Designing a Minibinder for a Grass PUB Domain-Containing Protein

The target was a PUB domain-containing protein from the grass family, Poaceae. Its binding site was largely helical, with a short strand and a loop, and combined a hydrophobic patch with charged and polar side chains. All structures and binding outcomes described here were computed, not measured.

Target sequence: MQAERRRGLGLPRENTVASPPIVTLAKVKPIEPIVTSEQLRDCLRNLKKNHKDDNVRVKRAFQILLKIVANIVKNPEEEKFRRIRLNNPVFKDRVGNLQGGVEFLELCGFQKLRNNSYLVMPRGKVDVALLNAAGVQIASAMENPYFGLLSK

The starting design was a helical minibinder of 69 residues: MLKKLIKEILEAAFSGDSPELYRLLWKFGIEKNSKLWEALFIAILFDDKEGIEKALTKIIEEKKKKKKQ

This is the structural model for those sequences.
Amino acid sequence: MQAERRRGLGLPRENTVASPPIVTLAKVKPIEPIVTSEQLRDCLRNLKKNHKDDNVRVKRAFQILLKIVANIVKNPEEEKFRRIRLNNPVFKDRVGNLQGGVEFLELCGFQKLRNNSYLVMPRGKVDVALLNAAGVQIASAMENPYFGLLSK
Amino acid sequence: MLKKLIKEILEAAFSGDSPELYRLLWKFGIEKNSKLWEALFIAILFDDKEGIEKALTKIIEEKKKKKKQ
């Protein structure tokens, strides 16, 4: 039995012997899990729900998240927009200290560095379609009082 | 005086001292609805030292023009 699915592709794995790997994952993403618009929406909904007593704080967080995502979409090759210092006072105060804020950026493709100093989206993680969907969900969360309620 | 304030704003932004940063920005008198405030905010968010200095310098120039009229 093949121990692991280490295929020399550097992938997480899944099993197996004869099956093609991507039939049910659907999209033509390389080999990483696909983040859906629903996951993005659920993260924003939980963030609003967990901070429902402070709408100003939530709106400020969403404004920062939107700025981050929009700048990457406008300039996907620009490394400075894909690198966020966790101790940055604007970021920390508006997003980093809010439950769910960093999680949303991780869904968009950001990764924490080992020393927890930065969130970095490597160039290979830039998915403009996903980032556009993220922007749509953030805008809806700020402007639609029924955000997330009609879908569930 | 203005160079010192810009230096203090840069130090607060890069040290992560949020209360000090916002206190300094308030003391500096930045209008929240101006285009230059937005540019400054984005520059701080992305650790853009040159952008911070440029935005602060332009704000100072606008304040001088308003007072000299």

The binder's third helix placed F41, I44, L45 and F46 against the patch, which included target I64, I68, F81, V90 and F91. Its first helix and the loop residue D47 met target R85, while its second helix lay against target P89 and D93. Each trial made changes to the best binder so far, called the parent sequence.

Trial 1. For the A13->E/F41->L/I44->H/D47->P variant, predicted affinity declined sharply. No reliable bound arrangement emerged. In the parent sequence, I44 had rested on target V90, and D47 had formed a salt bridge with target R85 and a hydrogen bond with N88. Proline cannot supply those polar interactions, and histidine is less hydrophobic than isoleucine, but the damage could not be assigned to any single change.

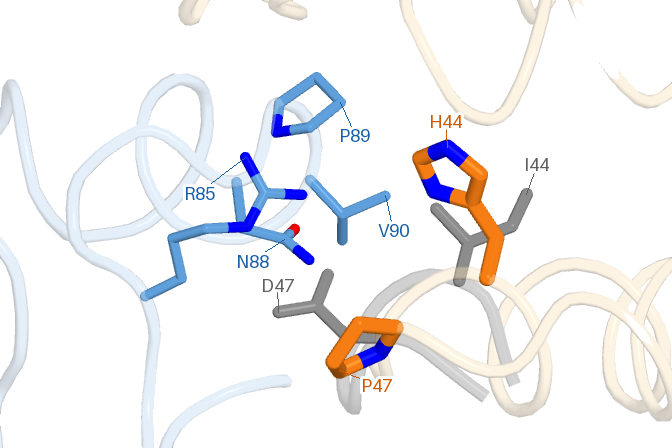
Binder changes D47->P and I44->H, laid onto the earlier design's pose near target R85, N88, P89 and V90, with old side chains gray, new ones orange and target residues blue. These views use one predicted model apiece and draw its polar contacts as dashes; the text goes by what most predictions agree on, which may be fewer bonds.

Trial 2. When F41->L/L45->I was introduced into the parent sequence, modelled binding improved. Both positions lay in the third helix. L41 kept the phenylalanine's contact with target V90 but gave up I64 and R94. I45 exchanged target I68 for I84 while retaining I64, V90, F91 and a backbone hydrogen bond to N88. Binder I42 also settled against target I64. The reshaped surface may have fitted the patch more closely, and both changes were carried forward.

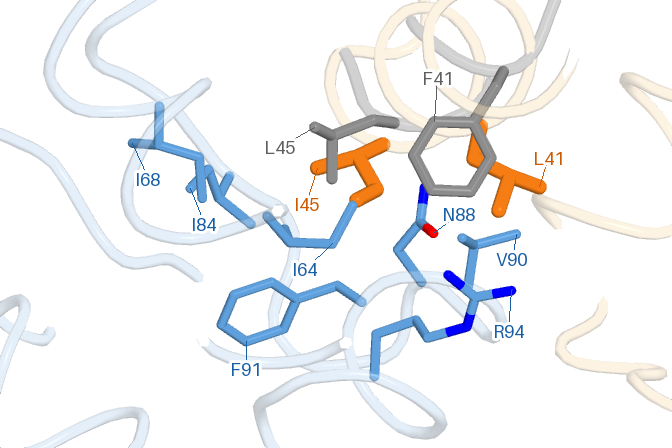
L45->I and F41->L among target I64, I68, I84, N88, V90, F91 and R94.

Trial 3. The L21->A/L41->A variant underperformed the parent sequence in predicted binding. L21, in the second helix, had leaned on target P89, and L41 on V90. A21 made no lasting contact, and A41 only grazed the target. A methyl group was probably too short to cover this nonpolar surface from one or both positions.

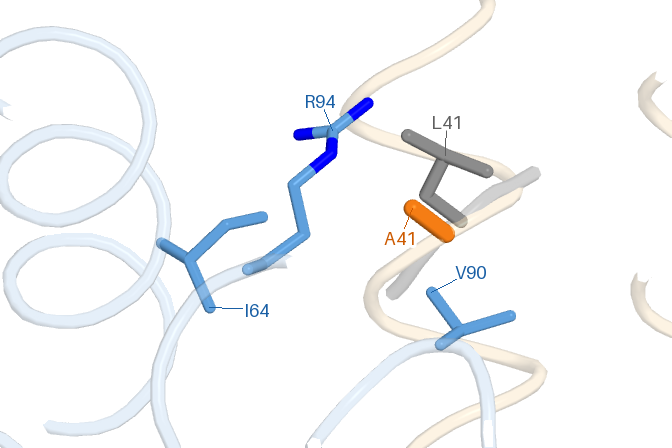
L41->A near target I64, V90 and R94.

Trial 4. The S18->L variant was expected to bind about as strongly as the parent sequence. In the second helix, serine had touched target P89, whereas leucine also reached V90 and D93. However, binder A13 lost its backbone hydrogen bond to target R85, which may have offset the added packing. The change was not kept.

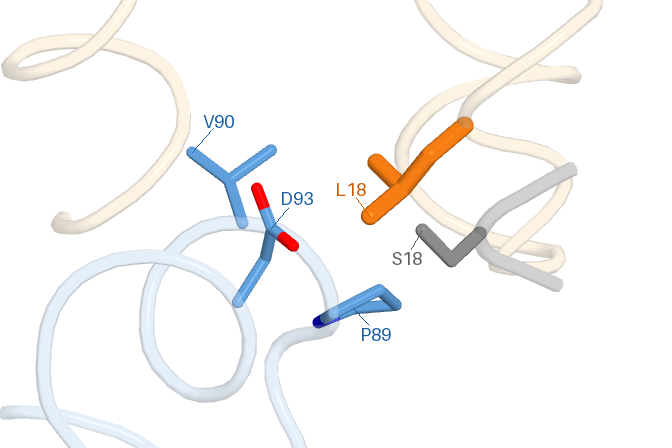
S18->L beside target P89, V90 and D93.

Trial 5. The binder bearing F14->L/E38->D/I45->Q/D48->Q was predicted to bind far worse than the parent sequence. It could not be placed on the target with confidence. Previously, F14 had lain against target R85, I45 had occupied the hydrophobic patch, and D48 had paired with target K80; E38 had hardly made contact. Putting a polar amide in the patch and removing a salt bridge were plausible costs, although neither was tested alone.

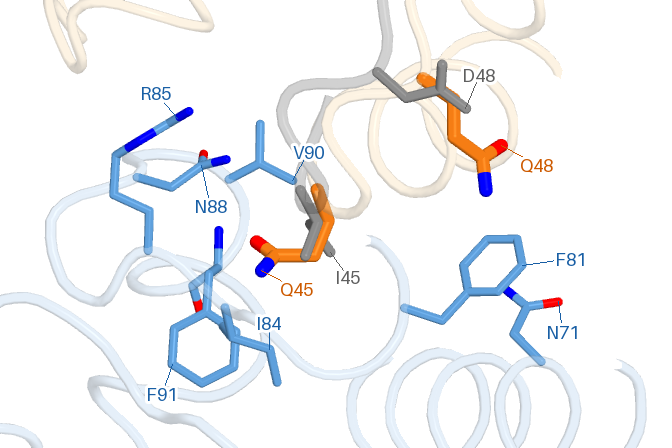
I45->Q and D48->Q with target N71, F81, I84, R85, N88, V90 and F91.

Trial 6. For the I42->E variant, computed affinity held steady. In the third helix, isoleucine had contacted target I64 and K67. Glutamate left I64 but formed a salt bridge with K67, while binder F46 and D48 lost packing against target I84 and K80, respectively. The new charge pair appeared only to repay the lost packing, and I42 stayed.

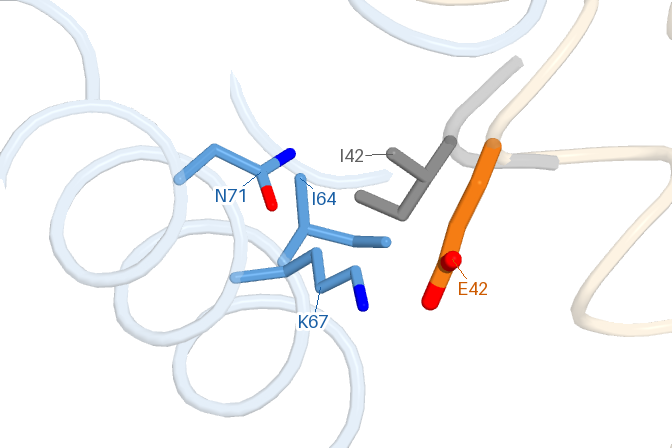
I42->E near target I64, K67 and N71.

Trial 7. When A13->S was introduced into the parent sequence, predicted binding improved greatly. Alanine, in the first helix, had offered only a backbone hydrogen bond to target R85. Serine preserved it and added side-chain hydrogen bonds to target R85 and N88. Its small hydroxyl group evidently reached these polar partners without crowding them. This single change was carried forward.

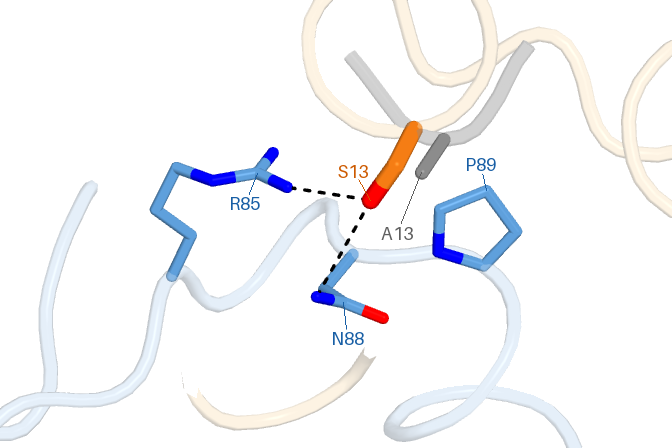
A13->S beside target R85, N88 and P89.

Trial 8. The F46->I variant paralleled the parent sequence in modelled binding. Phenylalanine, at the end of the third helix, had contacted target I68, F81 and I84. Isoleucine retained F81 and lay against K80 instead of the others. An aromatic ring therefore seemed dispensable here, but the parent sequence was left unchanged.

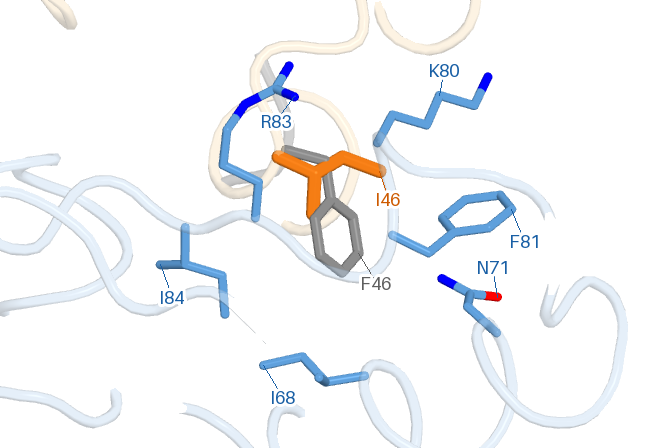
F46->I among target I68, N71, K80, F81, R83 and I84.

Trial 9. It seemed from the prediction that the Y22->R/F46->Y variant bound about as strongly as the parent sequence. In the second helix, Y22 had hydrogen-bonded to target D93, but arginine found no stable partner despite its complementary charge. Y46 rested on target K80 and F81 and hydrogen-bonded to N71, while binder D47 gained a hydrogen bond to target N88. Gains and losses may have cancelled, and neither change was kept.

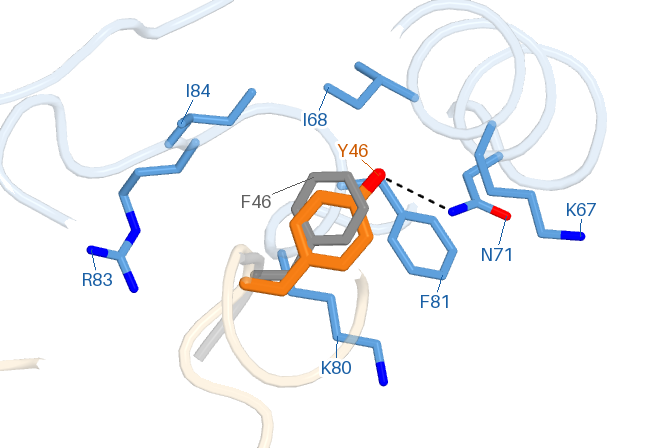
F46->Y with target K67, I68, N71, K80, F81, R83 and I84.

Trial 10. The binder bearing L21->N/F46->A adhered to the target much worse than the parent sequence in the model. N21 lost the leucine's contact with target P89, and A46 merely brushed K80 and R83, leaving F81 behind. Binder S13 also lost its side-chain hydrogen bonds, and F14 came away from target R85. Removing hydrophobic bulk from both helices may have unsettled the neighbouring polar contacts.

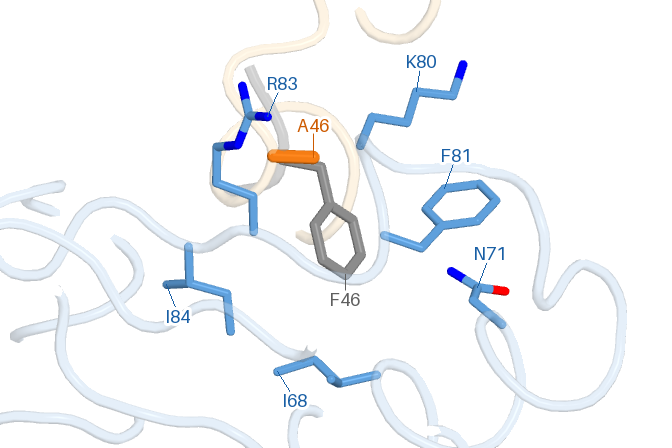
F46->A near target I68, N71, K80, F81, R83 and I84.

Trial 11. For the F14->R/I44->N variant, predicted affinity fell steeply. F14 had lain against target R85, which the new arginine scarcely touched, perhaps because like charges repel. N44 kept the backbone hydrogen bond to target N88 but lost the isoleucine's packing on V90. Either loss of nonpolar contact could have contributed.

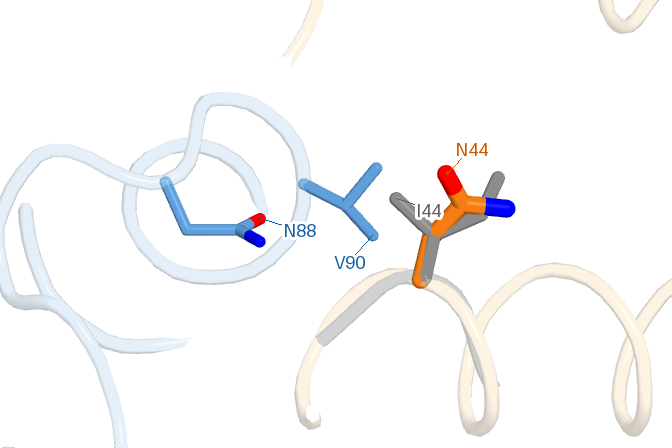
I44->N beside target N88 and V90.

Trial 12. When E38->T was introduced into the parent sequence, computed binding stayed level. Glutamate, in the third helix, had only skimmed target Q63 and K67, and threonine did the same at I64. This peripheral position apparently contributed little with either residue, and E38 remained.

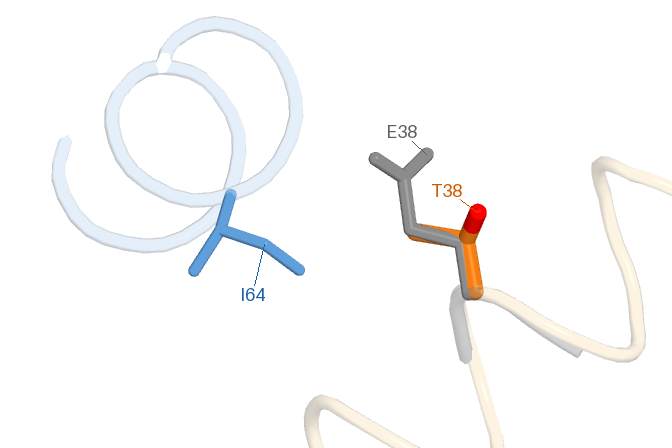
E38->T near target I64, with the old binder laid onto the new pose.

Trial 13. The G16->Q/E31->V/I44->Y/F46->L variant fell far short of the parent sequence in predicted binding. Loop positions 16 and 31 had little contact before or after. Y44 preserved the interactions with target N88 and V90, while L46 retained only F81. Binder S13 lost all its hydrogen bonds to target R85 and N88. That loss offered a likely explanation, although the change responsible was unclear.

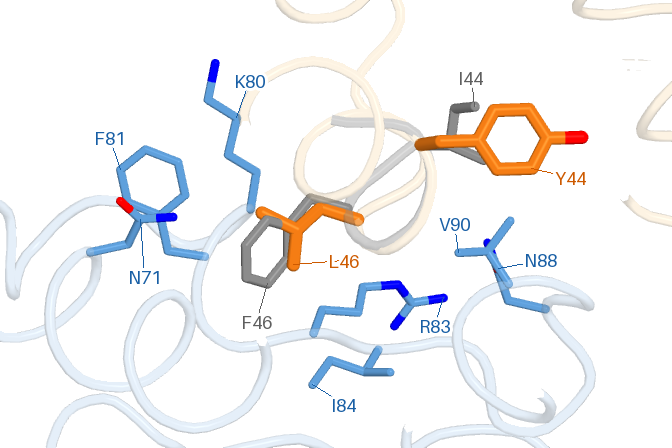
F46->L and I44->Y with target N71, K80, F81, R83, I84, N88 and V90.

Trial 14. The S18->L/W37->Y variant was expected to bind more strongly than the parent sequence. L18 covered target P89, V90 and D93, where serine had only grazed P89. Y37, in the third helix, lightly touched target R94, whereas tryptophan had made no lasting contact. Binder L21 shifted from target P89 to V90, and D47 gained a hydrogen bond to N88. Since S18->L had been neutral in trial 4, the gain may have depended on Y37 or on the serine now at position 13. Both changes were carried forward.

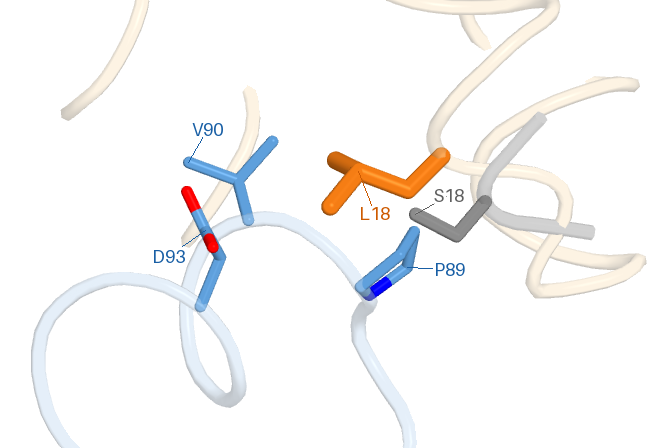
S18->L against target P89, V90 and D93.

Trial 15. The binder bearing G16->Y/L18->M/F46->V/D47->G was predicted to hold the target far more weakly than the parent sequence. No dependable complex was obtained. Glycine removed the carboxylate that had engaged target R85 and N88, valine shrank the side chain facing F81, and tyrosine added bulk to a loop near P89. Methionine replaced the leucine covering P89 and V90. Their separate effects remained unknown.

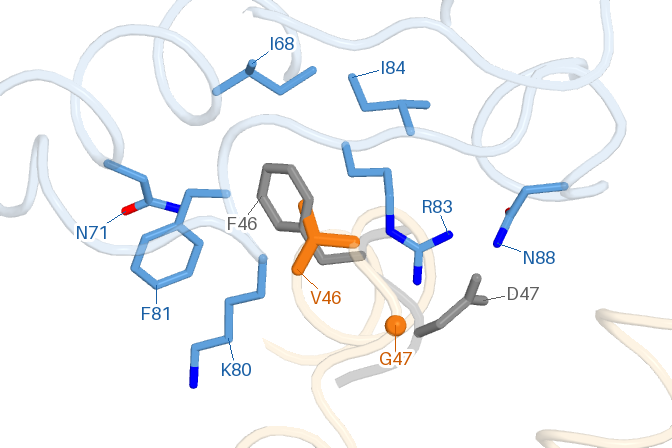
F46->V and D47->G with target I68, N71, K80, F81, R83, I84 and N88.

Trial 16. For the S13->D/F14->W/E38->Q/L41->W variant, modelled affinity dropped markedly. D13 made none of the serine's hydrogen bonds, despite the positive charge of target R85. W14 left R85 and barely reached P89, and binder L21 lost target V90. New contacts of Q38 with target Q63 and of W41 with R94 did not compensate. The results suggested that fit around R85 mattered more than added charge or bulk.

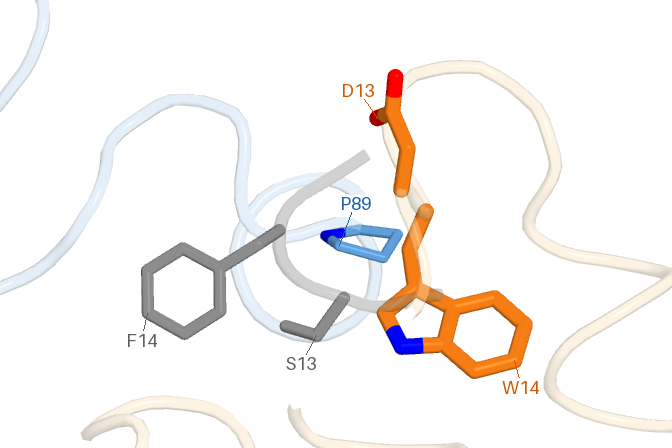
S13->D and F14->W near target P89, with the old binder laid onto the new pose.

Trial 17. When M1->G/L21->I/I30->A/F46->I was introduced into the parent sequence, predicted binding improved. Positions 1 and 30 stayed clear of the target. I21 kept the contact with target V90, and I46 lay against K80 and F81, as in trial 8. Binder Y22 gained packing on target D93 and a hydrogen bond to R94, and I45 packed against I84, although S13 lost its backbone hydrogen bond. Because F46->I alone had been neutral, the benefit may have come from the other changes or the combination. All were carried forward.

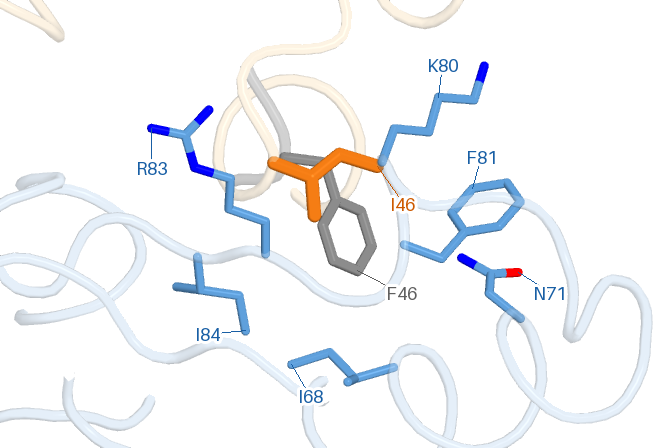
F46->I shown with target I68, N71, K80, F81, R83 and I84.

Trial 18. The S13->G/G16->W/L18->Y/I42->S variant greatly underperformed the parent sequence in computed binding. G13 had no hydroxyl to bond with target R85 and N88. W16 came to lie against R85, while binder F14 lost its place there. Y18 gave up target D93, and S42 gave up I64. Loss of the serine contacts fitted earlier trials, but the reduced packing could also have mattered.

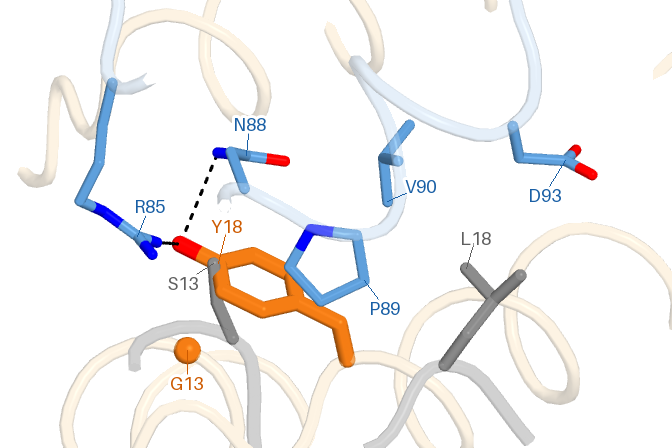
L18->Y and S13->G with target R85, N88, P89, V90 and D93.

Trial 19. The S34->E/A39->Q variant appeared, by prediction, to bind about as strongly as the parent sequence. Neither third-helix position had been in steady contact. E34 gained a hydrogen bond to target Q63, while Q39 remained uninvolved. A bond at the rim probably added little because water competes for such groups, and the changes were not kept.

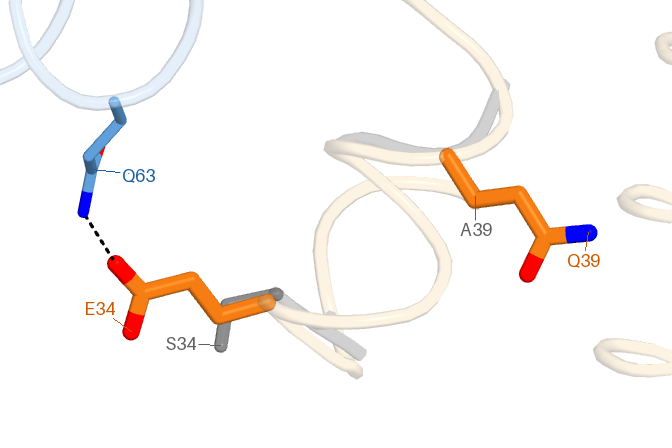
S34->E and A39->Q near target Q63.

The best design overall came from trial 17 and carried M1->G/A13->S/S18->L/L21->I/I30->A/W37->Y/F41->L/L45->I/F46->I. It was predicted to bind far better than the starting design, with a confidently modelled interface.

Final sequence: GLKKLIKEILEASFSGDLPEIYRLLWKFGAEKNSKLYEALLIAIIIDDKEGIEKALTKIIEEKKKKKKQ

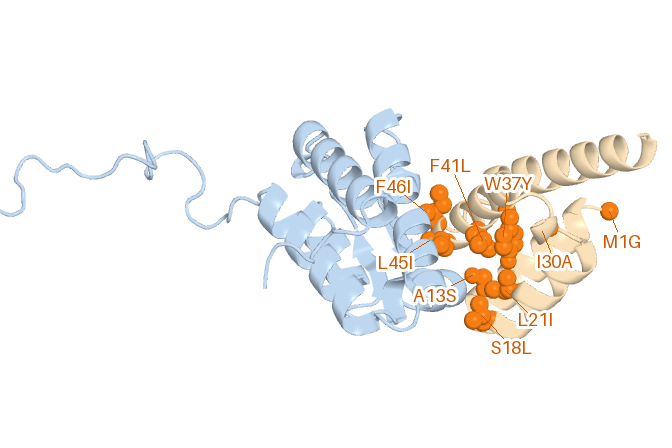
The final complex, with the target pale blue, the binder pale orange and side chains that differ from the start as orange spheres.

The predictions favored aliphatic side chains over the target's hydrophobic patch. Binder L18, I21, L41 and I44 gathered around target V90, while I45 contacted I64, I84, V90 and F91. Position 46, facing target F81, accepted phenylalanine or isoleucine, and tyrosine in a paired change. Position 42 accepted either isoleucine or a glutamate paired with target K67.

Beside the patch, the predictions favored a small hydroxyl at binder position 13, the clearest single gain, bonding to target R85 and N88. The best design also kept F14 against target R85, Y22 bonded to D93 and R94, and the acidic D47 and D48 paired with R85 and K80, respectively. Changes at the rim, at binder positions 34, 38 and 39, offered little.

The predictions disfavored variants that replaced S13 or F14, removed the charge of D47 or D48, shortened positions 21, 41 or 46 to alanine, or placed polar amides at 21, 44 or 45. Each of these changes came with others, so they were best read as risks to avoid, with their individual costs unresolved.